The target is a polymerase nucleotidyl transferase domain-containing protein from Roseiflexus.

Target sequence: MADADGPGAGAPLRVPQGMTPEQFRSFASAVRNGAGHLGSDIRVQGSRTAGTARPDSDIDIAIRVSPERFNQLIRERFGTPNPGSAKEHTMLHALEERFGYPVDISVIREGGPFDRGPWVPLPNE

Starting minibinder: MSRRERRKKAFERLKEVLEEMAKKSGNEELIRAFEAFRKRSDNPAAAVEMIEIFREVVKDSGSPKDRKLLEIVEEVAMQLLFFLEEEQ

A model of the two together, with the target as the first chain:
Amino acid sequence: MADADGPGAGAPLRVPQGMTPEQFRSFASAVRNGAGHLGSDIRVQGSRTAGTARPDSDIDIAIRVSPERFNQLIRERFGTPNPGSAKEHTMLHALEERFGYPVDISVIREGGPFDRGPWVPLPNE
Amino acid sequence: MSRRERRKKAFERLKEVLEEMAKKSGNEELIRAFEAFRKRSDNPAAAVEMIEIFREVVKDSGSPKDRKLLEIVEEVAMQLLFFLEEEQ
Repeated sequence: MADADGPGAGAPLRVPQGMTPEQFRSFASAVRNGAGHLGSDIRVQGSRTAGTARPDSDIDIAIRVSPERFNQLIRERFGTPNPGSAKEHTMLHALEERFGYPVDISVIREGGPFDRGPWVPLPNE
Repeated sequence: MSRRERRKKAFERLKEVLEEMAKKSGNEELIRAFEAFRKRSDNPAAAVEMIEIFREVVKDSGSPKDRKLLEIVEEVAMQLLFFLEEEQ
């Protein structure tokens, strides 16, 4: 075993690198309040769940939606030059200020090219 | 990171992805559309136009390979543009 102090390599972390369990619950509440209207199946993906993150790595959030919902959202959002809403921007700026690293949120399609592991669910509490 | 820096990184990444996808498709119309897009300023309307051209070419060609490339382009664009803020 390479590192006894951390989660095992190759398995997804239940709490992303760079936050405590309490911080993760608070983070999740903020994301769901700011972006939960887009979809409820929200996941943490990428290096912070794989255990390979650098201190300045993004935290990657995926909102997983049906193909039909995805097509609806792309039509609604790409009809304007500034797709994001003020509510969503306010949430992202607050989280980035609080945690000190970028928060990348994306909408992905069930069964699409980015619907894959490793990932952990964003808590509902 | 400033809004300007965030926009610049997003558009540079999108240009990389679109270039790769246009080359993989081998479709001359997509390649020409990408070259025109690359010369334009970094703005969401130009990126949306490029994605719409990609959609129309794939719709007309019916190629399964190109449909897969379109799915990747669409999800990358969602990732990069979904929360894009207005720039003055």

Everything said here about binding comes from computed structures and predicted outcomes, with nothing measured.

## Mutant 1

In the binder's fourth helix, E75 pairs with target R109, M78 lies against target F70, L73, I74 and V107, and F82 touches target L38. What happens with E75R, M78Y and F82M?

Prediction: The modelled interface deteriorates sharply, and no reliable pose emerges. Arginine facing arginine, or a bulky tyrosine, could be responsible, but the swaps are not separated. The starting design remains the parent sequence.

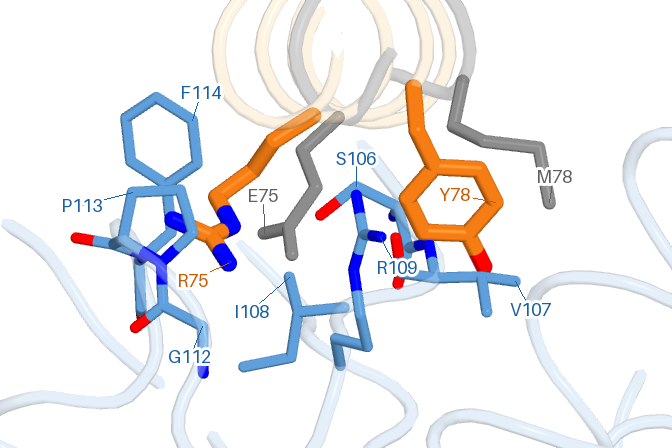
E75R and M78Y are overlaid on the earlier pose near target V107, R109 and F114, with old side chains gray, new ones orange and target residues blue. Here and below, any dashes link polar atoms that lie close in one sampled model; some don't hold up in repeat predictions, and the text doesn't count them.

## Mutant 2

Binder V76 has no steady contact, while loop residue E85 meets target H89 and H93, and E86 touches target N82. How do V76I, E85K and E86D fare?

Prediction: This mutant underperforms badly in silico and cannot be placed with confidence. Reversing the charge beside the histidines is one possible cause.

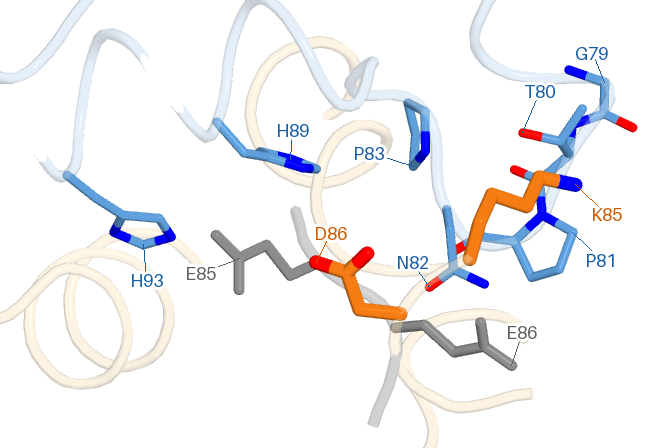
E85K and E86D are overlaid on the earlier pose near target N82, H89 and H93.

## Mutant 3

Binder F82 rests on target L38, and F83 grazes target H89. What follows from F82I and F83L?

Prediction: Again the modelled interface deteriorates severely, leaving no trustworthy pose. The smaller side chains may not replace the packing surface of the rings.

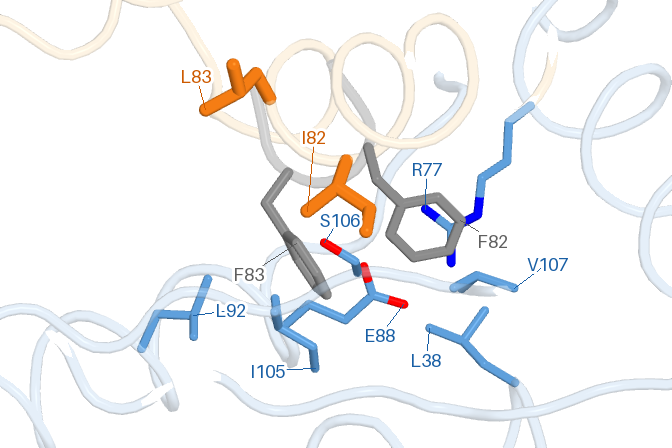
F82I and F83L are shown near target L38, L92 and I105.

## Mutant 4

Binder R6, in the first helix, forms a salt bridge with target E96. V48, in the third, touches target F78, and E87 brushes target N82. What do R6D, V48A and E87R do?

Prediction: The mutant underperforms heavily in silico, without a dependable pose. D6 would bring acid against acid, a plausible but unisolated cause.

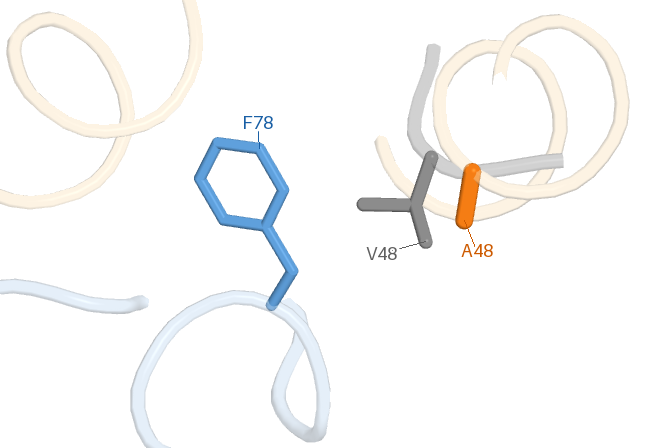
V48A is overlaid on the earlier pose beside target F78.

## Mutant 5

What about V48A alone, shortening the binder side chain that meets target F78?

Prediction: It outperforms the parent sequence in silico and takes its place. Alanine still touches target F78, and binder F82 gains contacts with target L73 and R77, although binder E74 leaves target I74. A smaller residue may let the helices settle closer. The previous loss therefore probably involved R6D or E87R.

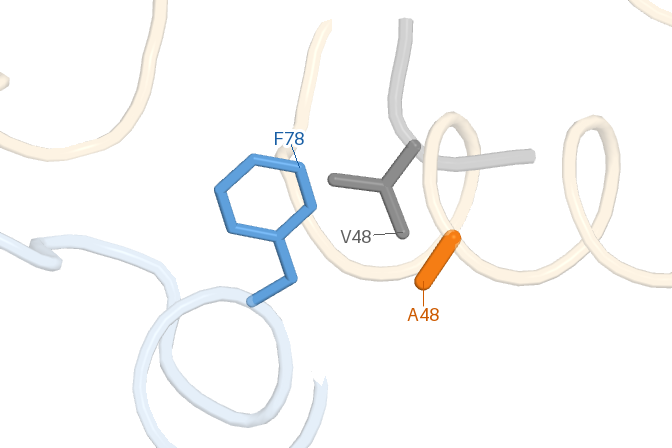
V48A is shown beside target F78.

## Mutant 6

Binder P44 touches target F78, P81 and P83; L81 touches target F78; and L84 contacts target P83, G84 and H89. Where do P44L, L81S and L84S lead?

Prediction: The modelled interface improves, and this becomes the parent sequence. The pose shifts, with binder L44 against target F78 and P83, S81 hydrogen-bonded to target R77, and S84 on target H89. Binder R6 also gains a salt bridge to target D104. The added polar contacts may help, though no single swap can be credited.

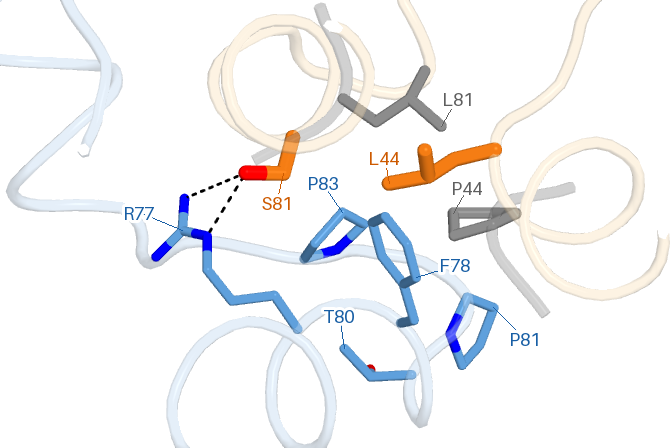
P44L and L81S are shown near target R77, F78 and P83.

## Mutant 7

Binder S81 now hydrogen-bonds to target R77 and touches target P83. What is the effect of S81M?

Prediction: The mutant falls far behind in silico. Methionine lies against target R77 and F78, but the hydrogen bonds disappear, and binder L44 loses target F78. This pose seems to suit a small polar residue at 81.

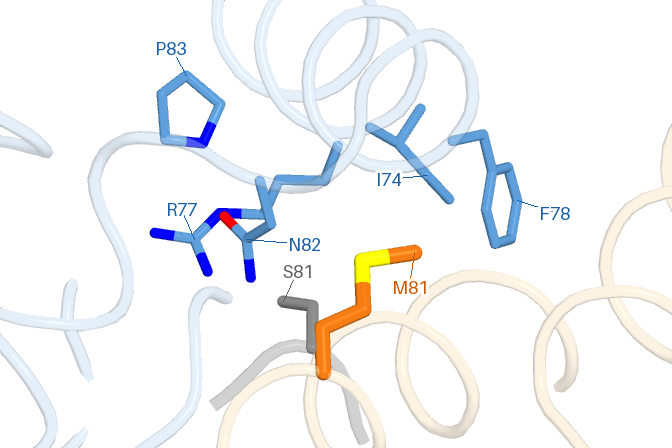
S81M is shown near target R77, F78 and P83.

## Mutant 8

Binder E74 leans on target F70 and I74 while pairing with target R109, and E87 hydrogen-bonds to target H93. How do E74D and E87Q compare?

Prediction: The modelled interface deteriorates. Binder D74 keeps the salt bridge but misses target I74, and Q87 has no steady partner. Glutamate's extra length may matter at 74, although both swaps could contribute.

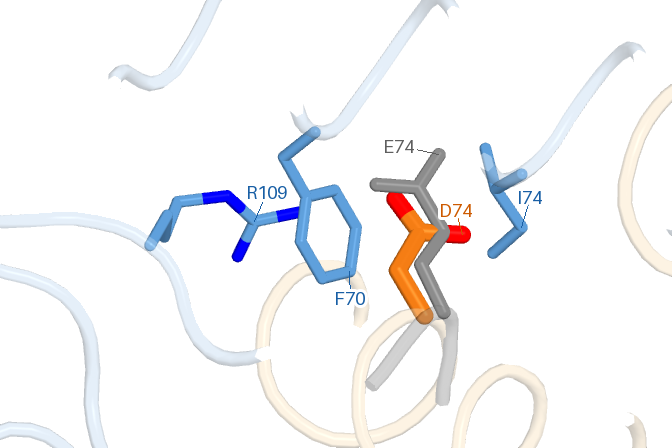
E74D is shown with target F70, I74 and R109.

## Mutant 9

Binder R6 pairs with target E96 and D104 and touches target P102. What does R6K change?

Prediction: The mutant is about level with the parent sequence in silico and is not kept. Lysine pairs with target D58 and D104 instead, suggesting that this acidic patch accepts either positive side chain.

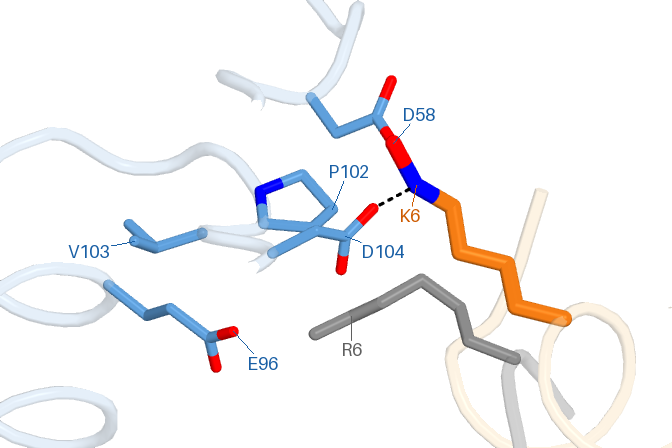
R6K is shown among target D58, E96 and D104.

## Mutant 10

Binder I72 touches target P113, V76 touches target F114, and E87 bonds to target H93. What comes of I72V, V76L and E87F?

Prediction: The modelled interface holds roughly steady, and the parent sequence stays. Binder V72 and L76 still cover target P113 and F114, while F87 makes no lasting contact. The bond to target H93 appears dispensable here.

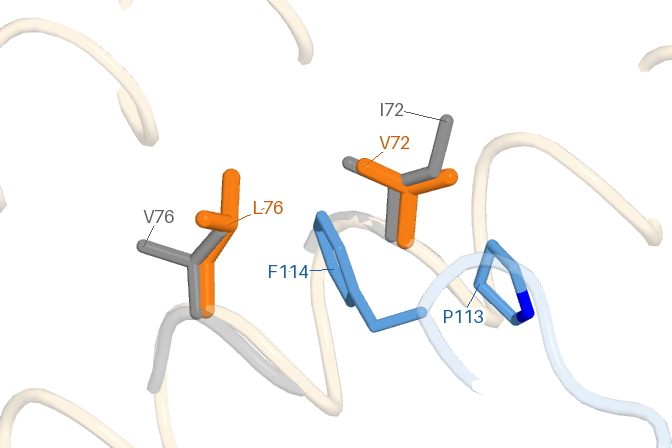
I72V and V76L are shown against target P113 and F114.

## Mutant 11

Binder M78 sits among target F70, L73, I74 and V107. How does M78D fare?

Prediction: It underperforms drastically in silico, with no credible pose. Burying a short, charged side chain in this hydrophobic patch probably costs both packing and hydration.

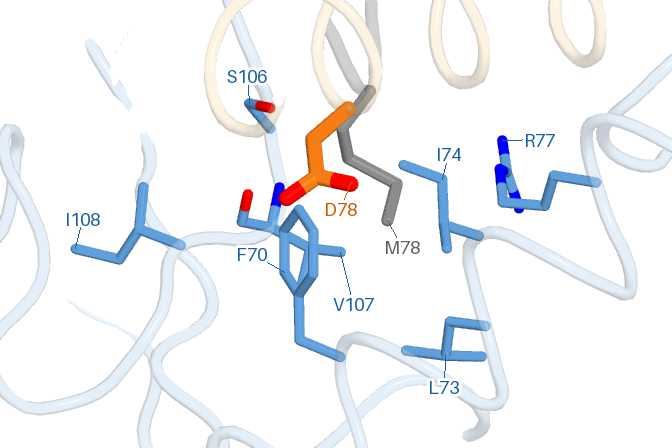
M78D is overlaid on the earlier pose near target F70, L73, I74 and V107.

## Mutant 12

Binder R3 pairs with target E96, and F82 now spans target L38, R77 and I105 through V107. What happens with R3H and F82I?

Prediction: The modelled interface deteriorates greatly. Binder H3 moves to target H89, giving up the salt bridge. I82 gains a backbone hydrogen bond to that histidine, but of the ring's partners keeps only target I105. Either loss could explain the result.

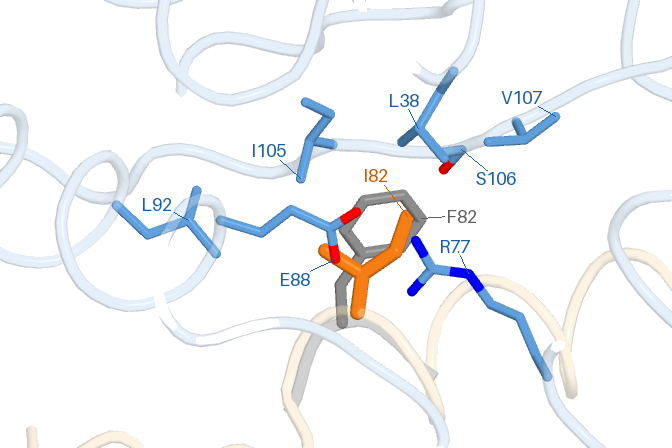
F82I is shown near target L38, R77 and I105.

## Mutant 13

Binder A48 touches target F78, and M78 fills the patch around target F70 and V107. What do A48K and M78E bring?

Prediction: The mutant underperforms by a wide margin in silico, and its placement is unreliable. Both swaps put charge against hydrophobic surface, and M78E echoes M78D.

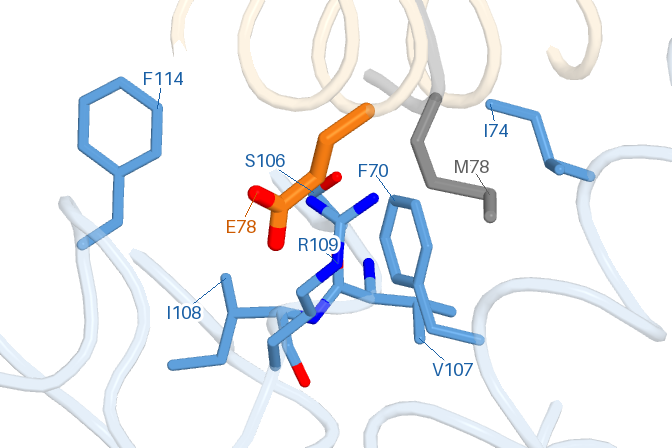
M78E is overlaid on the earlier pose near target F70, I74 and V107.

## Mutant 14

Binder A48 meets target F78, I72 meets target P113, and E75 pairs with target R109 beside F70, P113 and F114. How do A48P, I72V and E75Q do?

Prediction: The modelled interface deteriorates. Binder P48 keeps target F78, V72 loses steady contact, and Q75 trades the salt bridge for hydrogen bonds to target S106 and V107. The missing charge or a proline within a helix may be the cause.

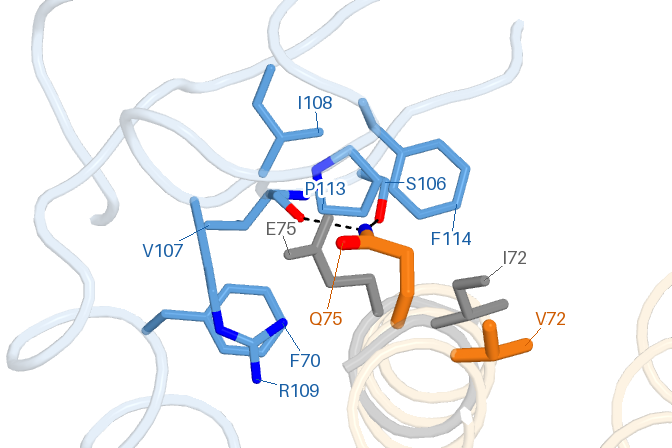
E75Q and I72V are shown near target S106, R109 and P113.

## Mutant 15

Binder E74 pairs with target R109, and S81 bonds to target R77. What results from E74M and S81R?

Prediction: A steep deterioration of the modelled interface leaves no convincing pose. One swap removes a salt bridge and the other sets a large positive group near target R77, so both are suspects.

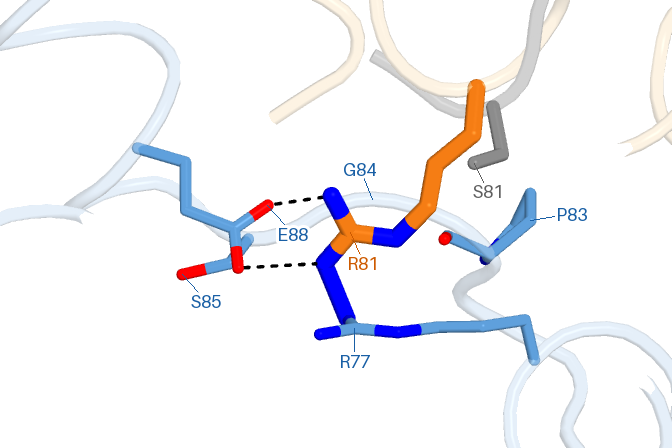
S81R is shown near target R77, P83 and E88.

## Mutant 16

Binder E74 combines that salt bridge with packing on target F70 and I74. What does E74F do alone?

Prediction: It underperforms in silico. The ring keeps the packing but loses the salt bridge, even as binder E71 forms one with target R109. Together with E74D, this suggests that position 74 needs both charge and reach.

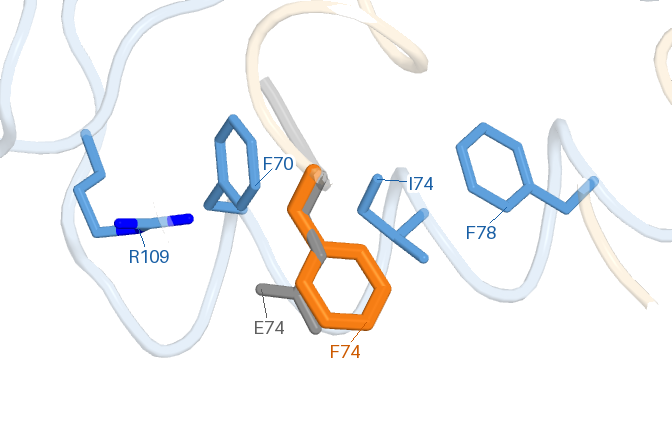
E74F is shown with target F70, I74 and R109.

## Mutant 17

Binder R6 pairs with target E96 and D104, while E71 lies on target R109 and P113. What follows from R6N and E71D?

Prediction: The mutant underperforms markedly in silico. Binder D71 gains a salt bridge to target R109, but N6 only grazes target E96. Since lysine is tolerated at 6, losing the positive charge is a likely contributor.

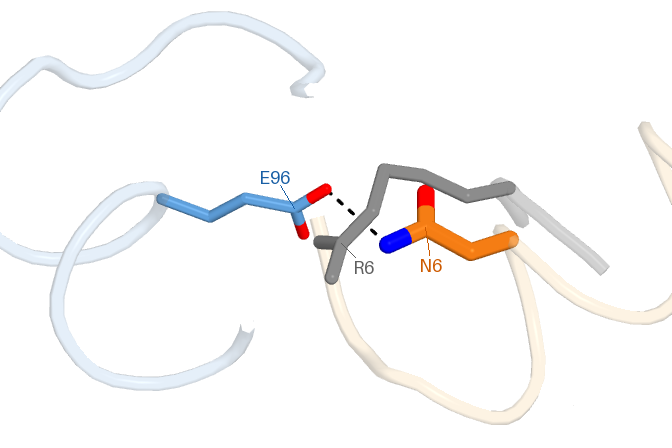
R6N is shown near target E96, with the old binder overlaid on the new pose.

## Mutant 18

Binder E71 touches target R109 and P113 without a salt bridge, and E87 bonds to target H93. How do E71M and E87D fare?

Prediction: The modelled interface improves, and both swaps are kept. Binder M71 touches the same residues, while D87 only skims target H93. Methionine may better suit a site used for packing, though neither swap is tested alone.

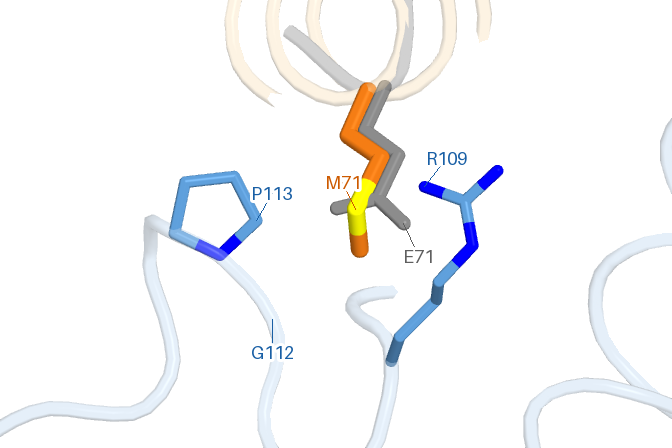
E71M is shown beside target R109, G112 and P113.

## What the predictions favor

Mutant 18 is the best design overall, carrying P44L, V48A, E71M, L81S, L84S and E87D. It far outperforms the start in silico, with a confidently predicted interface.

Final sequence: MSRRERRKKAFERLKEVLEEMAKKSGNEELIRAFEAFRKRSDNLAAAAEMIEIFREVVKDSGSPKDRKLLMIVEEVAMQLSFFSEEDQ

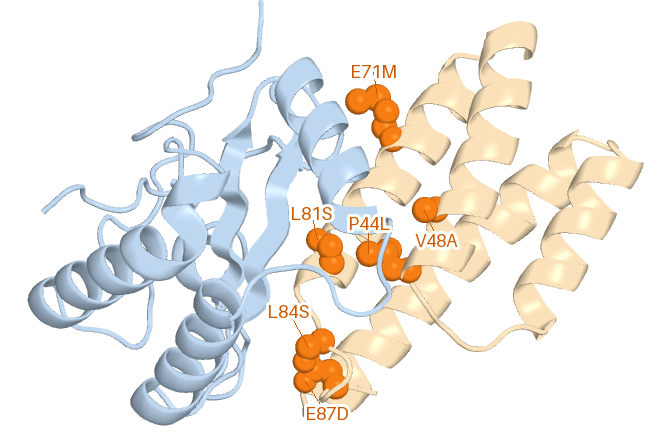
The final complex shows the target in pale blue, the binder in pale orange and the changed side chains as orange spheres.

The binder's fourth helix carries most of the modelled interface. The predictions favor hydrophobic M78 against target F70, L73, I74 and V107, and probably an aromatic ring at 82, reaching target L38 and I105. Beside these, they favor glutamates at 74 and 75 for target R109, and a small hydrogen-bonding serine at 81 for target R77.

Around that center, binder A48 and L44 suit target F78, M71 and I72 cover target P113, and arginine or lysine at 6 meets the acidic patch around target D104. Binder position 87 appears less demanding.

The predictions argue against an acid at binder position 78 and a long side chain at 81 in the final pose. They also disfavor removing the charge at 74 and, less certainly because other swaps came along, shortening 74, shrinking 82, or giving up the native charge at 6 or 75.